Student: The target is a putative pterin-4-alpha-carbinolamine dehydratase.

Target sequence: MSDTLSDEEIDRQLPDGWEQDGEEIVRTFEFDSYLPGVGFASGVAGLAEAAWHHPEITITWGEVEVRLTTHDAGGITEKDIDLAARCNEIYE

Starting minibinder sequence: GAEEFYMLFYLFVEGQIQNFEDQGFEDERIQEALERFKEKAEAMIGRFKEELEEIEEEYSDPEEIDRRQAEAQEEAIEETLEEKRELKRVINQ

Predicted complex (target, then binder):
């Protein structure tokens, strides 16, 4: 079982553009059209499968929202932070 | 299985390409770098497909096959991101 991060640890480690929403971290990524968002989500899904750690992904026209938490731990862990940073890497 | 990982990577690459094309760069230097990125990314798709198939041929345990194919996809994504960083260096010059 992974250890949850304190609010202070989350504040220090949270990647750019992400915010804490209770026991989840979340970011909405913006695109000029629909298909680039699908492509982004596909990359996130691939990295999630490799890490065996799966986010909630919501695809709408021009926006993709990614939400992360570690259900087994009941909060936010380093796995969430790591995958969030990878999402930023895919986006940027 | 192999088909799912292939489709995810394919969509990822196509999405990356479309995202840059949507920005409408007119600079010839940037256009040349974008074309190099597209060529390398398409080659990566082909190599990734071959790797997925090789893993299915080499191993028999479904969970091991899935894990190895997921790892191969992660590596393909990382390689794509390295090529994207080169493109971004040109864009930001």
């Amino acid at each position: 079982m992974s250890d949850t991060l304190s609010d202070e640890e989350i504040d220090r480690q949270l990647p750019d553009g992400w915010e804490q929403d209770g026991e989840e971290i979340v970011r909405t990524f913006e695109f000029d059209s629909y298909l680039p968002g699908v492509g982004f989500a596909s990359g996130v899904a691939g990295l999630a499968e490799a890490a065996w750690h799966h986010p909630e992904i919501t695809i709408t026209w021009g926006e993709v929202e990614v939400r992360l938490t570690t259900h087994d731990a009941g909060g936010i862990t380093e796995k969430d932070i790591d995958l969030a940073a990878r999402c930023n890497e895919i986006y940027e | 299985g192999a088909e799912e990982f292939y489709m995810l990577f394919y969509l990822f690459v196509e999405g990356q390409i479309q995202n840059f094309e949507d920005q409408g760069f007119e600079d010839e230097r940037i256009q040349e770098a974008l074309e190099r990125f597209k060529e390398k990314a398409e080659a990566m798709i082909g190599r990734f497909k071959e790797e997925l198939e090789e893993i299915e041929e080499e191993y028999s345990d479904p969970e091991e096959i899935d894990r190895r194919q997921a790892e191969a996809q992660e590596e393909a994504i990382e390689e794509t991101l390295e090529e994207k960083r080169e493109l971004k260096r040109v864009i930001n010059q």

Tutor: All the structures and outcomes here are computer predictions, and none is a measurement.

Student: What happens with Q73D/E78Q in the binder?

Tutor: Predicted affinity falls sharply. Both positions are in helix 3, where Q73 grazes target G46 and E78 forms a salt bridge with target R86. The variant has no reliable pose, so its contacts are unknown. Burying a charge against glycine or neutralizing the salt bridge could each be costly. The starting design remains the baseline.

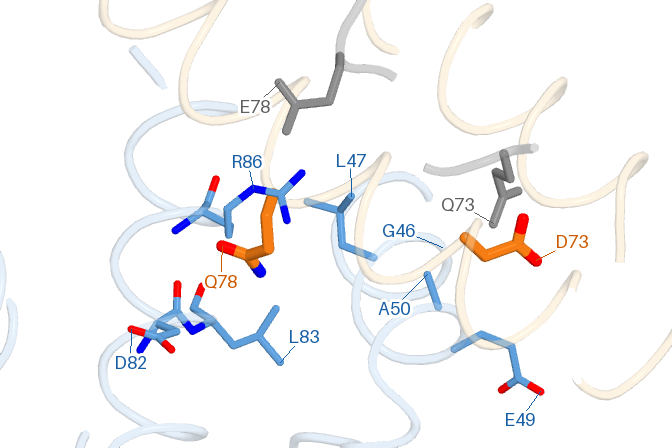
Q73D/E78Q is laid onto the earlier pose near target G46 and R86, with old side chains gray, new ones orange and target residues blue. In every panel, a dashed line is a polar contact in that particular model; the discussion ignores those that don't recur across predictions.

Student: How does Q18S fare?

Tutor: It is predicted to be neutral, and the baseline stays. In helix 1, Q18 rests against target P36, and serine touches both L35 and P36. Glutamine's length and amide seem dispensable here.

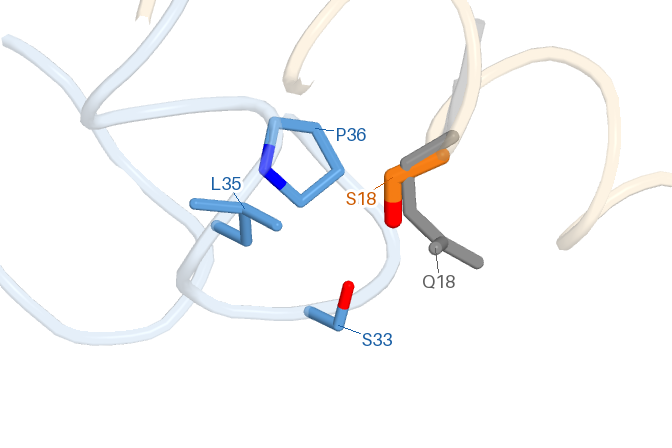
Q18S is shown with target S33, L35 and P36.

Student: And L8F/A70F?

Tutor: That variant is a poorer predicted binder and is set aside. L8 in helix 1 sits against target S42, which phenylalanine only brushes. In helix 3, F70 meets target E49 and A50 just as alanine does, but binder F5 loses E49 and binder E74 loses target L47. The rings may push the helices out of place, though either could be responsible.

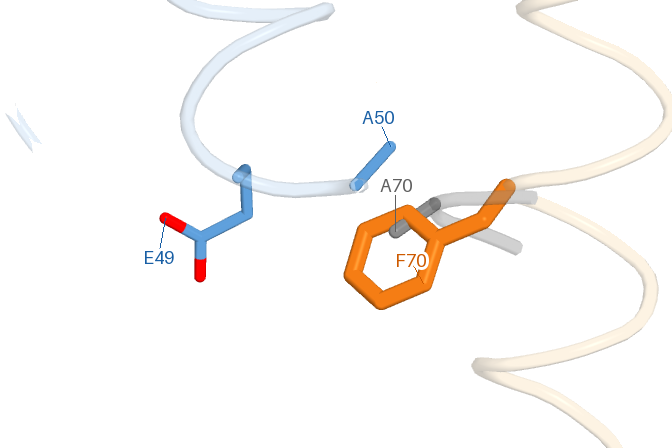
A70F is shown beside target E49 and A50.

Student: What about E74D/K88E?

Tutor: Predicted affinity is about level, so neither change is kept. Both are in helix 3. Aspartate at 74 gives up packing against target L47 and A50 but retains the salt bridge to R86. K88 hydrogen-bonds to the backbone of target E92, whereas glutamate hardly reaches that residue. The lost contacts appear to be expendable.

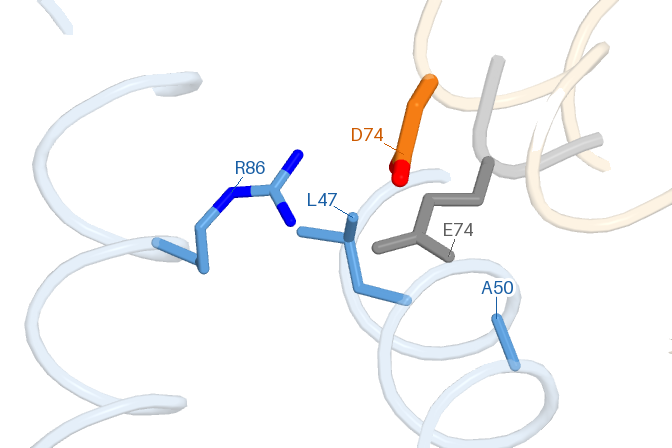
E74D is shown with target L47, A50 and R86.

Student: What does L81R/R85K do?

Tutor: It ties with the baseline by the score and is left behind. Like leucine, R81 lies against target E89, and it adds a hydrogen bond to that residue's backbone. One turn along helix 3, K85 loses the salt bridge R85 makes with E89, and the bridge from binder E78 to target R86 also goes. Gains and losses may cancel.

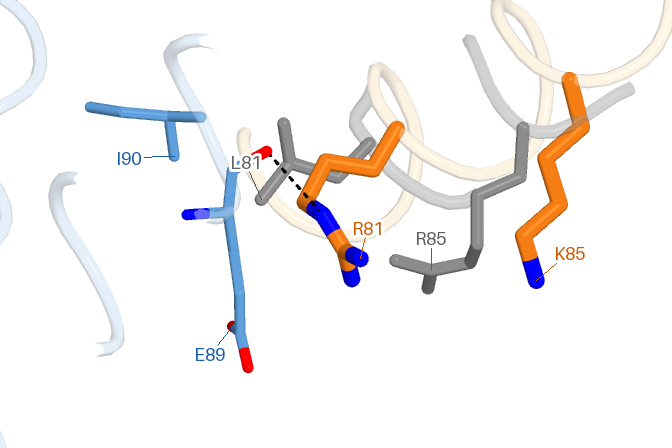
L81R/R85K is shown near target E89 and I90.

Student: How about Q16E?

Tutor: It is predicted to be beneficial and becomes the baseline. Q16 in helix 1 hydrogen-bonds to the backbone of target I90, while glutamate makes only glancing contact. Further along, binder Q18, N19 and D22 pick up target L35, P36 and D32, respectively. The helix may settle differently, but the contacts at 16 itself don't explain the gain.

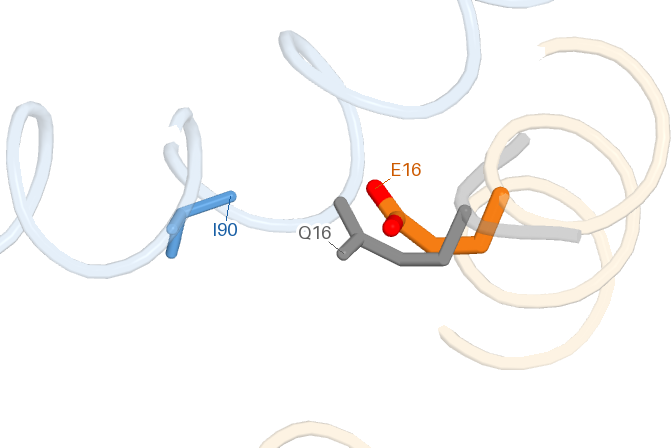
Q16E is shown next to target I90.

Student: What comes of Q18R/E74A?

Tutor: The variant is inferior by the score, so the Q16E baseline stands. R18 touches target L35 and P36 just as glutamine does. Alanine at 74 loses the salt bridge to target R86 and most of the contact with A50. Since the variant with aspartate keeps that bridge and holds level, I suspect the missing charge, although R18 could contribute.

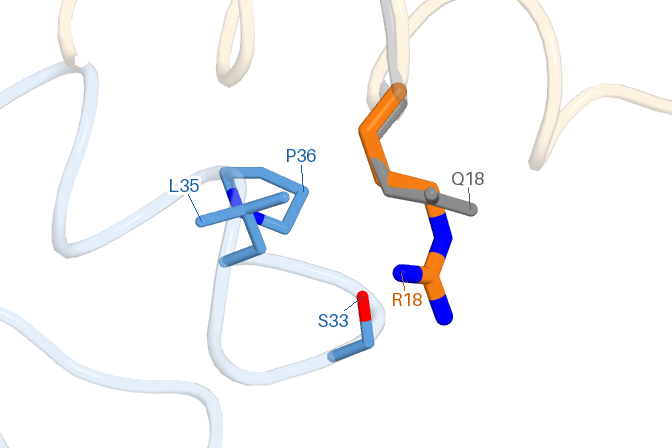
Q18R is shown with target S33, L35 and P36.

Student: And N19R/E71K?

Tutor: Predicted affinity rises greatly, and both changes enter the baseline. N19 in helix 1 touches only target P36. Arginine extends across F31, P36 and Y91 and hydrogen-bonds to the backbone of Y91, while binder L81 gains target I90. Arginine's long chain and flat, hydrogen-donating tip suit a patch of rings with exposed backbone. Position 71 in helix 3 has no lasting target contact before or after, so R19 is the likelier cause, though K71 might help through overall charge.

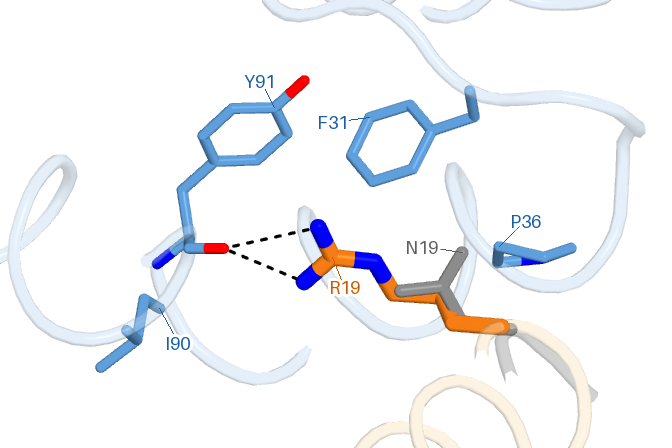
N19R is shown among target F31, P36, I90 and Y91.

Student: What is the effect of F5A?

Tutor: There is little difference in predicted affinity, and the baseline keeps F5. Its ring, near the start of helix 1, leans on target E49, and alanine makes no stable contact. An aromatic ring against an acidic side chain at this edge apparently contributes little.

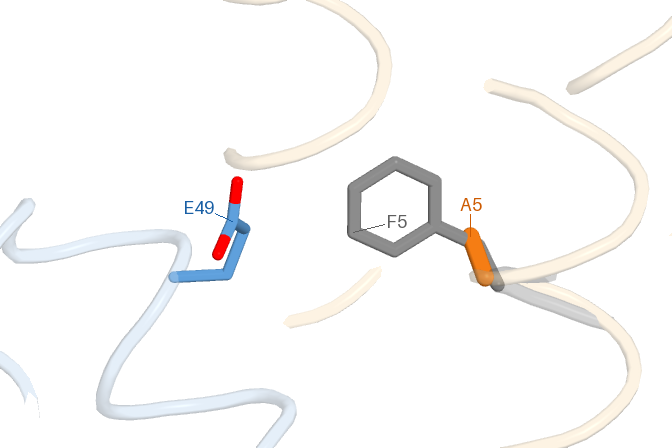
F5A is shown near target E49.

Student: How does F12P/E78A turn out?

Tutor: It is predicted to be strongly deleterious and is discarded. F12 covers target G43, where the absence of a side chain leaves room for a ring. Proline touches G39, S42 and G43, but it cannot donate a backbone hydrogen bond and probably distorts helix 1. A78 also loses the salt bridge to target R86. The L81R/R85K variant tolerates losing that bridge, which casts suspicion on proline without clearing alanine.

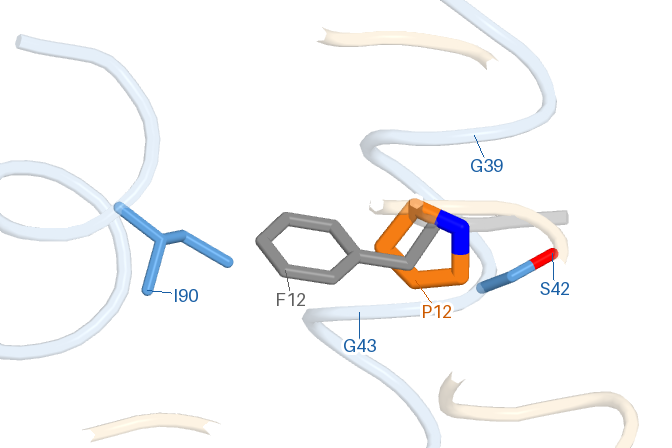
F12P is shown with target G39, S42, G43 and I90.

Student: What about R19H?

Tutor: This is a much poorer predicted binder, so R19 stays. Histidine keeps target P36 but loses F31, Y91 and the backbone hydrogen bond, and binder L81 slips off target I90. It is probably too short to span the patch. With K71 still present, this shows that the baseline depends on the arginine.

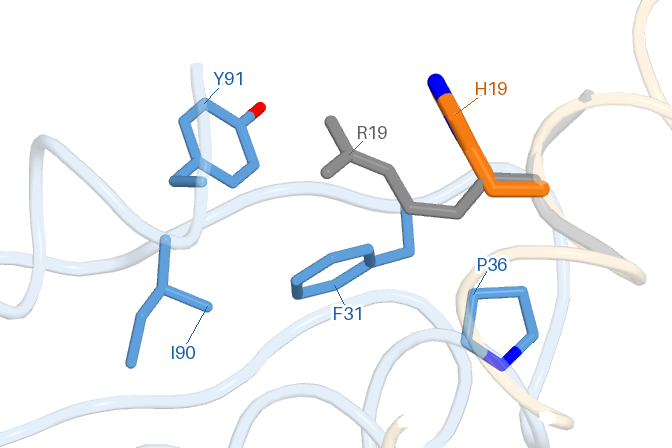
R19H is shown with target F31, P36, I90 and Y91.

Student: And L11F/E16D?

Tutor: Predicted affinity falls, and both helix 1 changes are dropped. L11 skims target V38, G39 and S42, and the larger ring skims only G39 and S42. Either acid at 16 just grazes target I90. Binder D22 stops packing against target D32 and has its like charge nearby, but these small shifts give no clear explanation.

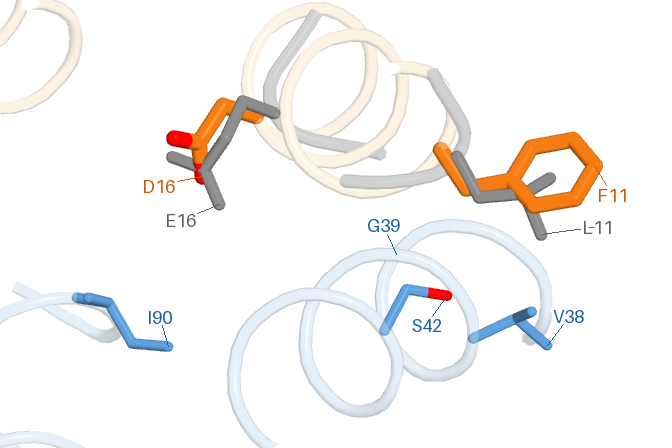
L11F/E16D is shown near target V38, G39, S42 and I90.

Student: How does R19M compare?

Tutor: It is inferior to the baseline by the score and is not adopted. Methionine contacts only target P36, without arginine's hold on F31 and Y91. It is long and flexible, but its side chain cannot donate a hydrogen bond, which suggests that arginine's tip matters as well as its reach.

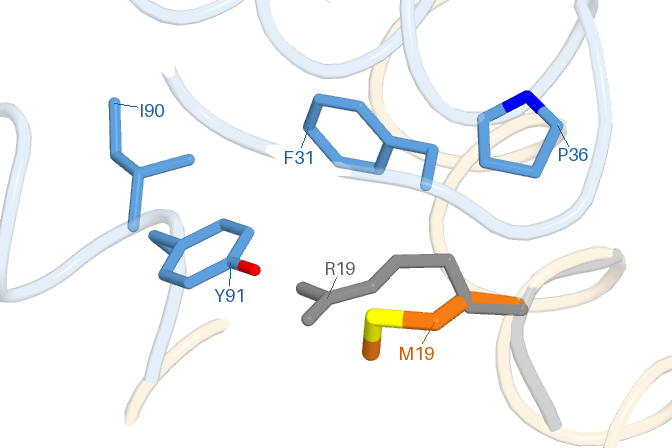
R19M is shown with target F31, P36, I90 and Y91.

Student: What happens with Q73M?

Tutor: The variant is a better predicted binder and takes over as the baseline. Both glutamine and methionine lie against target G46, and binder D66 now also packs against target E49. Glycine leaves a flat stretch of helix exposed, and a nonpolar chain can probably cover it without the cost of stripping water from an amide. That would also fit the failure of the variant carrying aspartate here.

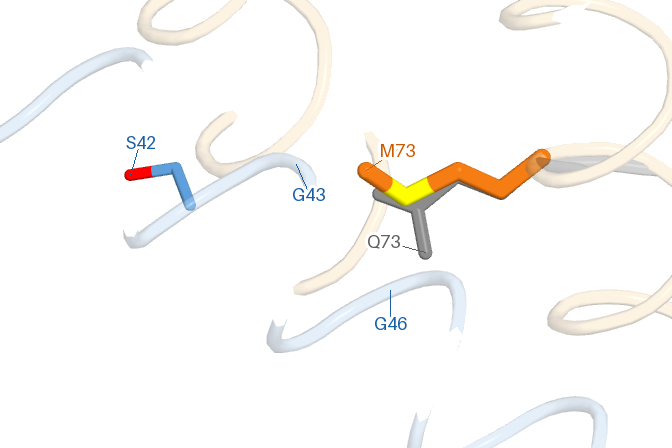
Q73M is shown facing target S42, G43 and G46.

Student: What about A70L/I77V?

Tutor: Predicted affinity drops steeply, leaving the baseline as it is. L70 meets the same target residues as alanine, E49 and A50, while binder D66 loses E49. I77 spans target G43 and L47, but the shorter valine reaches only L47. Helix 3 may be crowded at one spot and underfilled at another, and the blame can't be divided.

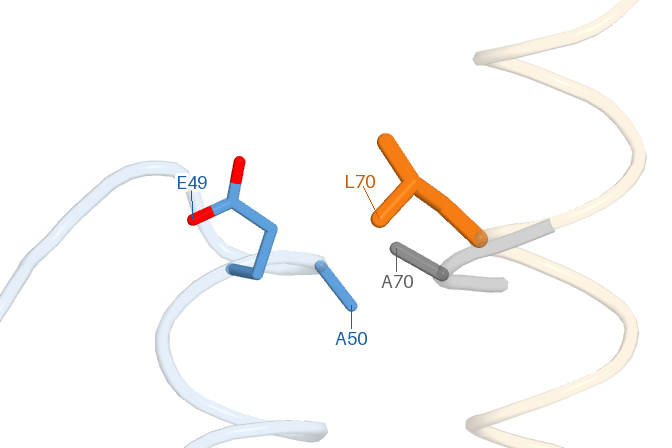
A70L is shown beside target E49 and A50.

Student: And A70I?

Tutor: It is predicted to be deleterious, so alanine remains. Isoleucine still contacts target E49 and A50, but binder D66 no longer packs on E49 and binder E74 loses target L47. This isolates a cost of bulk at 70, in line with the phenylalanine and leucine variants. The helices likely come too close here for a large side chain.

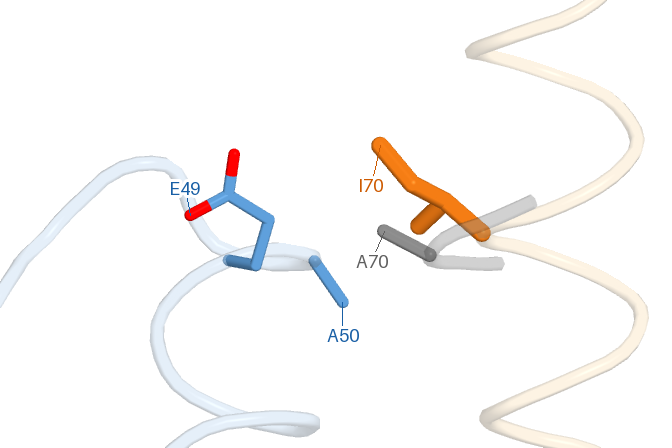
A70I is shown beside target E49 and A50.

Student: How does R19L do?

Tutor: It is a poorer predicted binder than the baseline and is not kept. Leucine retains only target P36, losing F31, Y91 and the backbone hydrogen bond. Binder D22 also loses its hydrogen bond to target S33, and binder L81 loses target I90. As with methionine, hydrophobic contact alone seems unable to replace arginine.

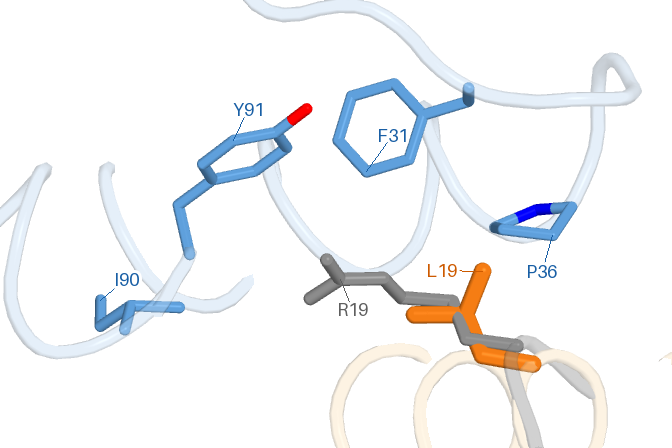
R19L is shown with target F31, P36, I90 and Y91.

Student: Which design is best overall?

Tutor: The one carrying Q16E/N19R/E71K/Q73M. It is a far better predicted binder than the start, with a confidently modelled interface.

Final sequence: GAEEFYMLFYLFVEGEIQRFEDQGFEDERIQEALERFKEKAEAMIGRFKEELEEIEEEYSDPEEIDRRQAKAMEEAIEETLEEKRELKRVINQ

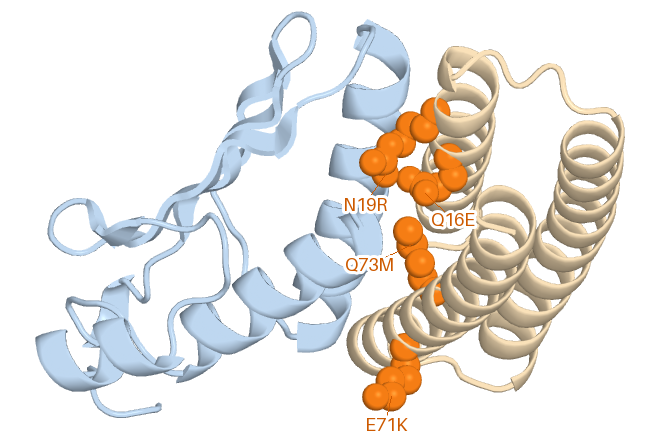
The final complex is shown with the target pale blue, the binder pale orange and side chains that differ from the start as orange spheres.

Student: So what does this target want from a binder?

Tutor: The predictions most clearly favor arginine at binder 19, reaching target F31, P36 and Y91 and bonding to the backbone of Y91. Histidine, methionine and leucine all fall short.

They also favor nonpolar cover for the target's glycine-rich helix, with M73 on G46, F12 on G43, and I77 on G43 and L47, though only M73 is tested alone. Binder 70 should stay small opposite target E49 and A50. Acids at binder 74 and 78, facing target R86, look worth keeping, on evidence from paired changes. Glutamate is preferred to glutamine at binder 16 for unclear reasons, while binder 5, 18, 81, 85 and 88 tolerate some substitution.

Avoid bulk at 70 and replacing R19, and be wary of proline in helix 1, an acid at 73 or a shorter side chain at 77.